The binder, a nanobody, covers a patch of cofilin from Phanerochaetaceae made up of the N-terminal tail, a nearby loop and one largely nonpolar face of a helix. Nothing here is measured in a binding experiment: structures and outcomes alike are computed.

Target sequence: MSSGVSVADECITVYQELMRRRHKYVVFGLNAQFTEIVVLKKSEEQDYEVFLKEFPPDQCRWAVYDLEYSTDDGGKRNKVVFVYWSPGNSSVKQRMVYSASSNTFKARLGVALEVQGNDEDDLEFVNGESPCLPTYDKI

Starting nanobody: QVQLQESGGGLVQAGGSLRLSCAVSGISVSNNNMYWYRQAPGKQRELVAIIMRSGLRLYADSAKGRFTISRDNTKNTVYLQMDNLKPEDTAVYYCNALYGNEEYWGQGTQVTVSS

This is the structural model for those sequences.
């Protein structure tokens, strides 16, 4: 069931740029009227701790992050991780509308791996080179 | 200028029903998300229901199964049908909208549910 929240064309364009390694991460959110998903930030910053600062304790966000990791044979690989940030201090309105819009947004982007974060500890899964991601594999 | 005006509140016995109305001017209820909130004495204002501009209806846990949000696009009016009312539903009920980076509220309508 669709919330009717649209996805701005820029969201698709910037995601495709990230898939081509033109950005390290992109942050998305709802516009002021809660009617459209828009790009809030795109960044080349490689430091994961800078990425973690994009997730405020009182507002929801979505993000995509181009995770680089090493395999056991010494190879380098990349995996795009979709983050749904839904902190407990965000308003009920934010959580309801973001939740109702998330599946449509993920489908529009074509993402395969999602992590939901409610606090900073939930996002620690990507600090390091390990390919081990958090407990859920797929949504 | 955006204006919201609630009506339909009153005194009702537990188990009863009320329908609240929110007359809207300055924006279209069919093109904007519309919200109902309530505030009981001594408590923070809390979200009750949303009707998204698409027509999708979302409810807080306290309202699910008992309250129905709806709209009439011809009258530019939003409704909250409240059934099986309980004393804990006693509150001032507010209509709310977000438009042009501003938040708009009505003056509220009192609902009192006696046991």

Residues are numbered sequentially along each chain, without an antibody numbering scheme. Each trial makes replacements in the binder and is compared with the reference, the best design so far.

## Trial 1: position 101

Problem: Asn101, in the binder's CDR3 loop, hydrogen-bonds to target Gln33. What does Asn101→Asp do?

Solution: Predicted affinity rises sharply, and this design becomes the reference. Asp101 only grazes target Ala32 and Gln33, while the backbone of binder Gly100 takes over the bond to Gln33. The loop may settle differently, but this exchange hardly explains so large a gain.

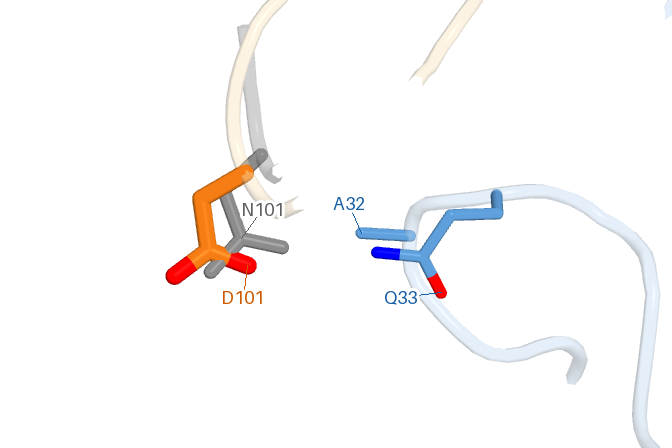
Asn101→Asp near Ala32 and Gln33, with the old side chain gray, the new one orange and target residues blue. Here and below, any dashes link polar atoms that lie close in one sampled model; the description keeps to bonds found in a majority of the models.

## Trial 2: position 54

Problem: Ser54 in CDR2 hydrogen-bonds to the backbone of target Ser2 and Ser3. How does Ser54→Glu fare?

Solution: Predicted affinity falls steeply, so Ser54 stays. The binder can no longer be placed reliably. A long, charged side chain probably fits poorly so close to the tail.

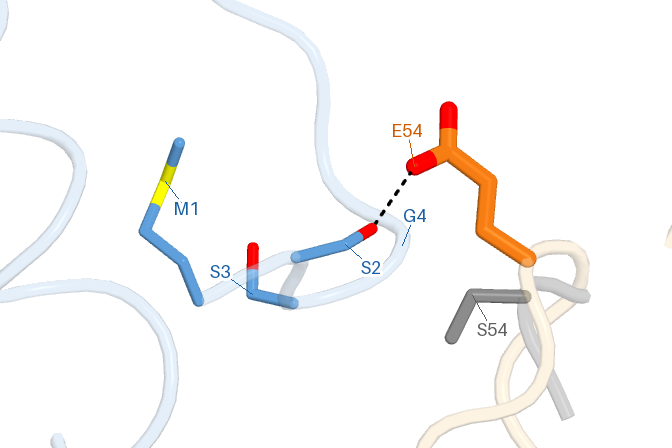
Ser54→Glu beside target residues Met1 to Gly4.

## Trial 3: positions 53 and 56

Problem: In CDR2, Arg53 lies against target Thr35 and bonds to its backbone, while Leu56 touches target Met1 and Ser3. What follows from Arg53→Val + Leu56→Lys?

Solution: The pair is dropped after a large fall in predicted affinity. No trustworthy binding position emerges. Valine cannot make arginine's side-chain hydrogen bonds, a plausible cause, though this trial cannot separate the replacements.

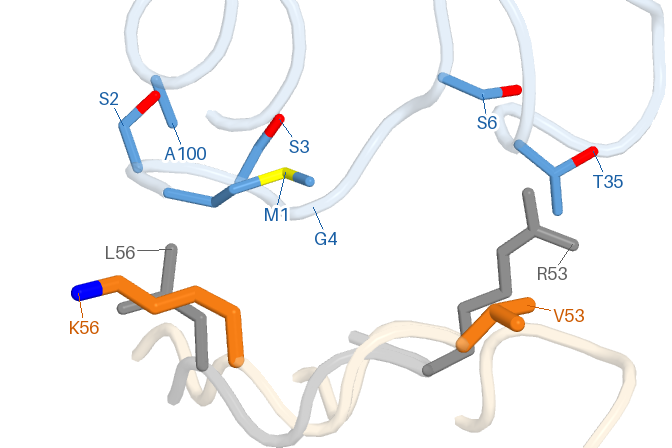
Arg53→Val + Leu56→Lys with the target's tail, Thr35 and Ala100.

## Trial 4: positions 98 and 99

Problem: In CDR3, Leu98 rests on target Gln33 and Tyr99 has no lasting target contact. What about Leu98→Thr + Tyr99→Ala?

Solution: Predicted affinity rises, and both replacements enter the reference. Thr98 still rests on Gln33, and Ala99 brushes it. Smaller side chains may ease the loop's fit, but neither replacement can be credited alone.

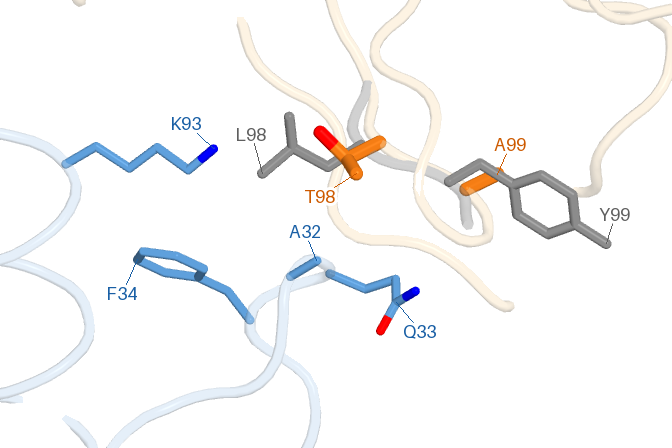
Leu98→Thr + Tyr99→Ala near target Ala32, Gln33, Phe34 and Lys93.

## Trial 5: position 100

Problem: The backbone of binder Gly100 bonds to target Gln33. Does Gly100→Ser matter?

Solution: Predicted affinity holds steady, and glycine stays. Ser100 only skims Gln33, which suggests that the backbone bond is dispensable.

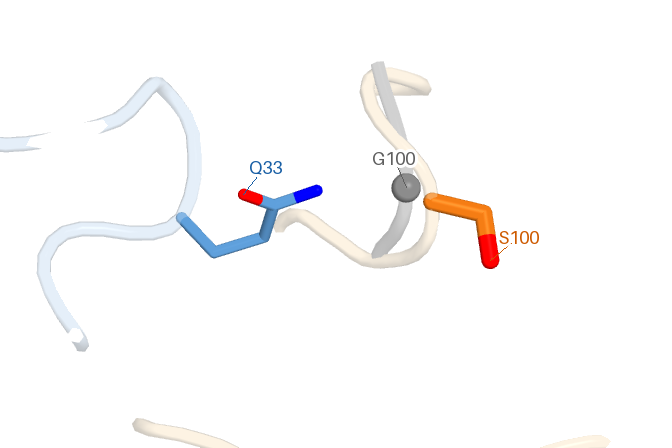
Gly100→Ser beside target Gln33.

## Trial 6: positions 56 and 58

Problem: Leu56 touches target Met1 and Ser3, and Leu58, also in CDR2, covers Met96 and Ala100 on the target helix. What does Leu56→Arg + Leu58→Ile do?

Solution: Predicted affinity falls a long way, and neither is kept. Arg56 touches and bonds to the backbone of target Ser3 and Ala100, and Ile58 retains leucine's partners. Binder Met52 gains target Gly4, but binder Ser54 loses its bond to Ser3. The pair may shift CDR2 out of its preferred fit.

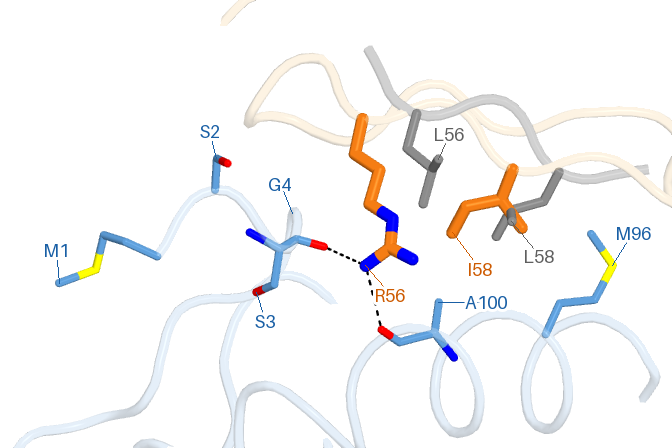
Leu56→Arg + Leu58→Ile with the target's tail, Met96 and Ala100.

## Trial 7: position 58

Problem: Leu58 sits on target Met96 and Ala100. How does Leu58→Ile fare alone?

Solution: Predicted affinity falls, so leucine remains. Ile58 touches only Met96. Branching nearer the backbone probably suits this helix face less well. The loss is smaller than in trial 6, suggesting that Arg56 added to it there.

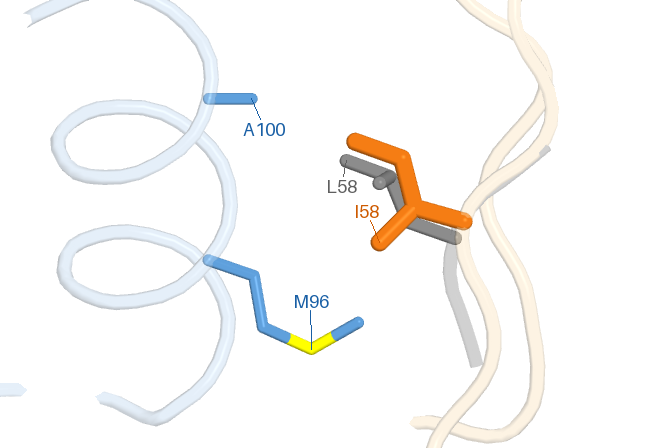
Leu58→Ile against target Met96 and Ala100.

## Trial 8: position 56

Problem: Leu56 lies along target Met1 and Ser3. What comes of Leu56→Gln?

Solution: The reference stands, with predicted affinity about the same. Gln56 touches target Gly4 and bonds to its backbone, while binder Leu58 picks up target Val97. The new contacts seem only to offset the old.

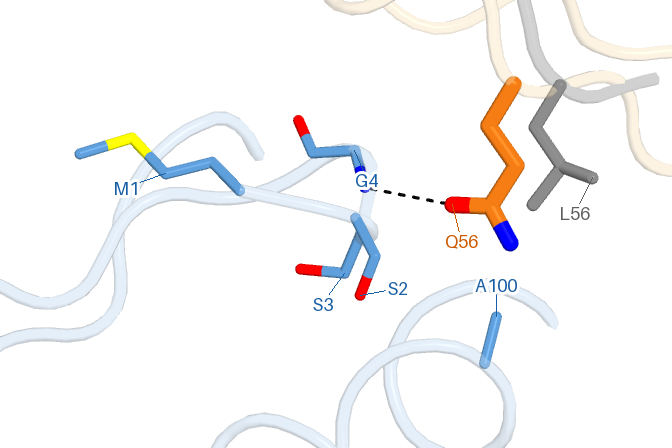
Leu56→Gln with target Met1 to Gly4 and Ala100.

## Trial 9: position 54

Problem: In the current reference, Ser54 bonds to the backbone of target Ser3. What does Ser54→Gly do?

Solution: Predicted affinity rises, and Gly54 joins the reference. It makes backbone-to-backbone hydrogen bonds with target Ser2 and Ser3. Binder Gly55 pairs likewise with Ser2, and binder Arg53 now touches target Gly4 and bonds to its backbone. Flexible and lacking a side chain, glycine likely lets the two backbones approach, consistent with the loss seen for glutamate.

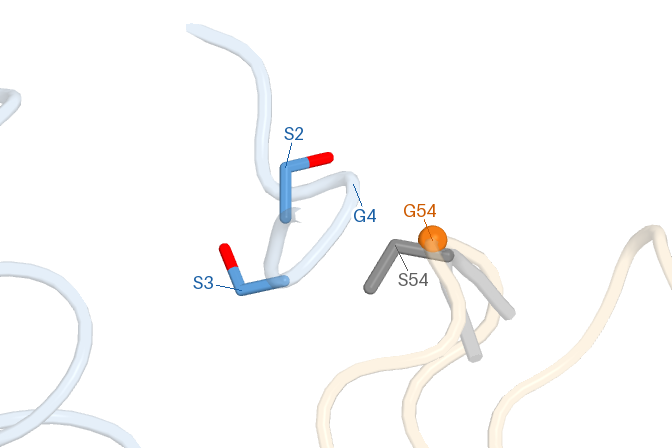
Ser54→Gly beside target Ser2, Ser3 and Gly4.

## Trial 10: positions 35 and 53

Problem: Tyr35 in CDR1 leans on target Lys93, and Arg53 touches and bonds to the backbone of target Gly4 and Thr35. What follows from Tyr35→Glu + Arg53→Gly?

Solution: A steep fall in predicted affinity rules out the pair. Glu35 forms a salt bridge with Lys93, but Gly53 makes no stable contact. Binder Leu47, Ile50 and Met52 lose target Val92, Met96 and Ser3, respectively. New tail contacts from binder Met52 and Leu56 apparently cannot compensate. Either replacement could be responsible.

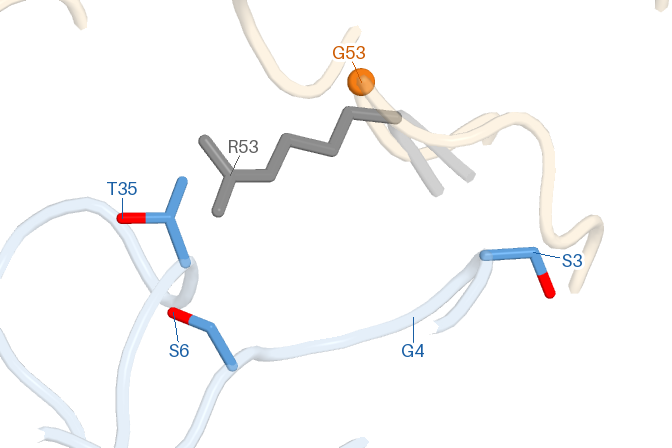
Arg53→Gly with target Ser3, Gly4, Ser6 and Thr35.

## Trial 11: position 28

Problem: Ser28 in CDR1 has no regular contact with the target. Does Ser28→Thr matter?

Solution: Predicted affinity is essentially unchanged, and serine stays. Thr28 also lies clear of the target, presumably leaving its extra methyl group nothing to engage.

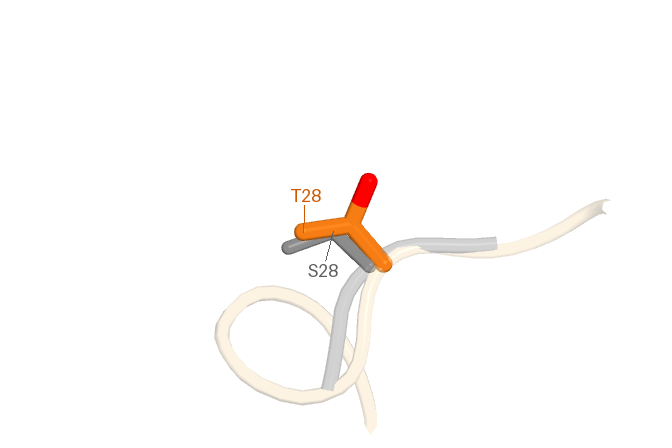
Ser28→Thr, with no target residue close enough to draw.

## Trial 12: position 98

Problem: Binder Thr98 rests on target Gln33. How does Thr98→Val fare?

Solution: Threonine is retained, as predicted affinity hardly moves. Val98 keeps the contact, and the hydrogen bond to Gln33 passes from binder Gly100 to Asp101. The two side chains share a shape, so the hydroxyl appears unnecessary.

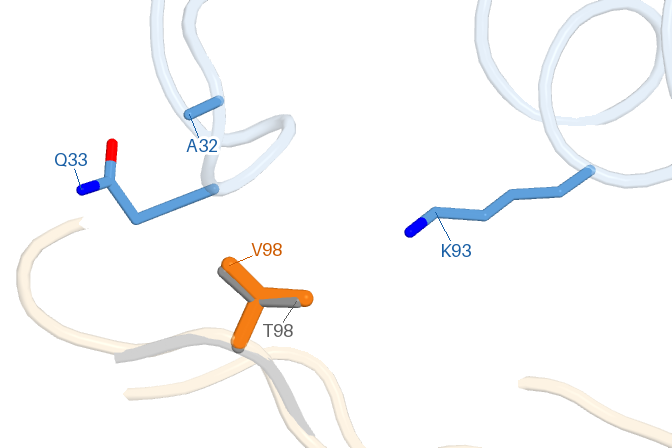
Thr98→Val near target Ala32, Gln33 and Lys93.

## Trial 13: position 33

Problem: Binder Asn33, in CDR1, hydrogen-bonds to the backbone of target Gln33 and Phe34. What does Asn33→Met do?

Solution: Predicted affinity falls sharply, and asparagine stays. Met33 touches Phe34 without those bonds. Binder Asp101 gains a bond to Gln33, but binder Met52 loses target Val97 and Arg53 loses its bond to target Thr35. The short amide probably anchors the target loop as a longer, nonpolar chain cannot.

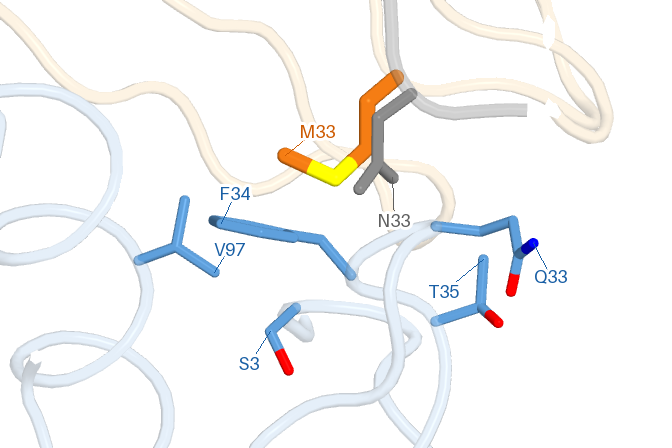
Asn33→Met with target Ser3, Gln33, Phe34, Thr35 and Val97.

## Trial 14: position 56

Problem: Leu56 now touches target Ser2 and Ser3 and pairs backbones with Ser2. What about Leu56→Lys alone?

Solution: Predicted affinity stays level, leaving the reference as it is. Lys56 keeps the backbone bond and the Ser3 contact, though binder Gly54 loses its bond to Ser2. This tolerance points toward Val53 as the trouble in trial 3, although that reference was different.

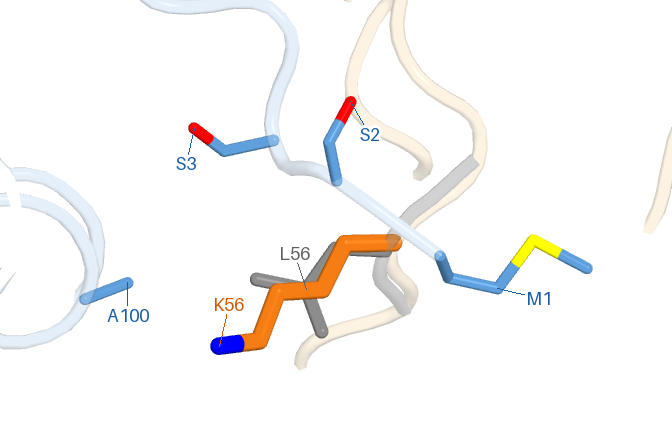
Leu56→Lys with target Met1, Ser2, Ser3 and Ala100.

## Trial 15: position 56

Problem: Leu56 has those same contacts with target Ser2 and Ser3. What comes of Leu56→Phe?

Solution: Predicted affinity falls, and leucine stays. Phe56 touches both serines, and binder Leu58 gains target Val97. However, binder positions 54 and 56 lose their backbone bonds to Ser2, and Arg53 lets go of target Gly4. The rigid ring likely disturbs the tail more than flexible glutamine or lysine does.

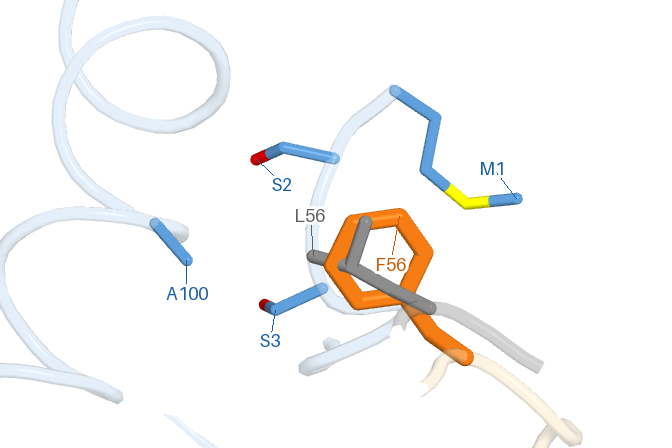
Leu56→Phe with target Met1, Ser2, Ser3 and Ala100.

## What the target wants

The best design comes from trial 9 and carries Ser54→Gly + Leu98→Thr + Tyr99→Ala + Asn101→Asp. Its predicted affinity is far above that of the start, and its interface is modelled with confidence.

Final nanobody: QVQLQESGGGLVQAGGSLRLSCAVSGISVSNNNMYWYRQAPGKQRELVAIIMRGGLRLYADSAKGRFTISRDNTKNTVYLQMDNLKPEDTAVYYCNATAGDEEYWGQGTQVTVSS

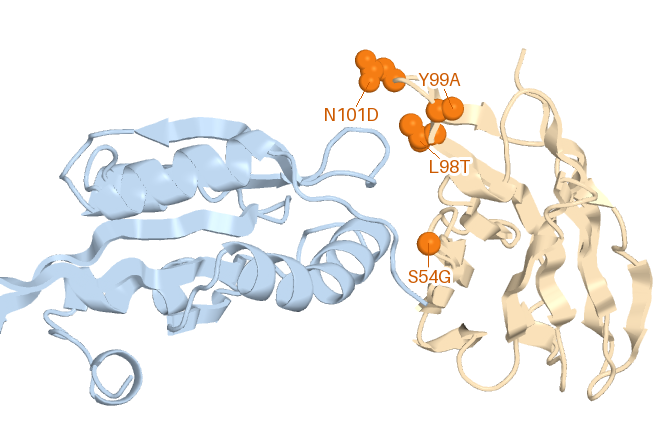
The final complex, target pale blue and binder pale orange, with side chains that differ from the start as orange spheres.

Along the target's tail, the predictions favor backbone pairing through binder residues 54 to 56, with glycine at 54 and leucine, glutamine or lysine at 56. At the target loop they favor side chains that bond to backbone: binder Asn33 and probably Arg53, which is only ever replaced in pairs. In CDR3 they favor Asp101 and the smaller pair at 98 and 99, with threonine or valine at 98.

The target helix is covered by binder Tyr35, framework Leu47, Ile50, Met52 and Leu58, suggesting a need for well-fitted hydrophobic side chains, though only Leu58 is tested alone.

The predictions argue against glutamate at binder position 54, methionine at 33, isoleucine at 58, and phenylalanine or possibly arginine at 56. A new salt bridge or hydrogen bond does not guarantee a predicted gain when neighbouring contacts are lost.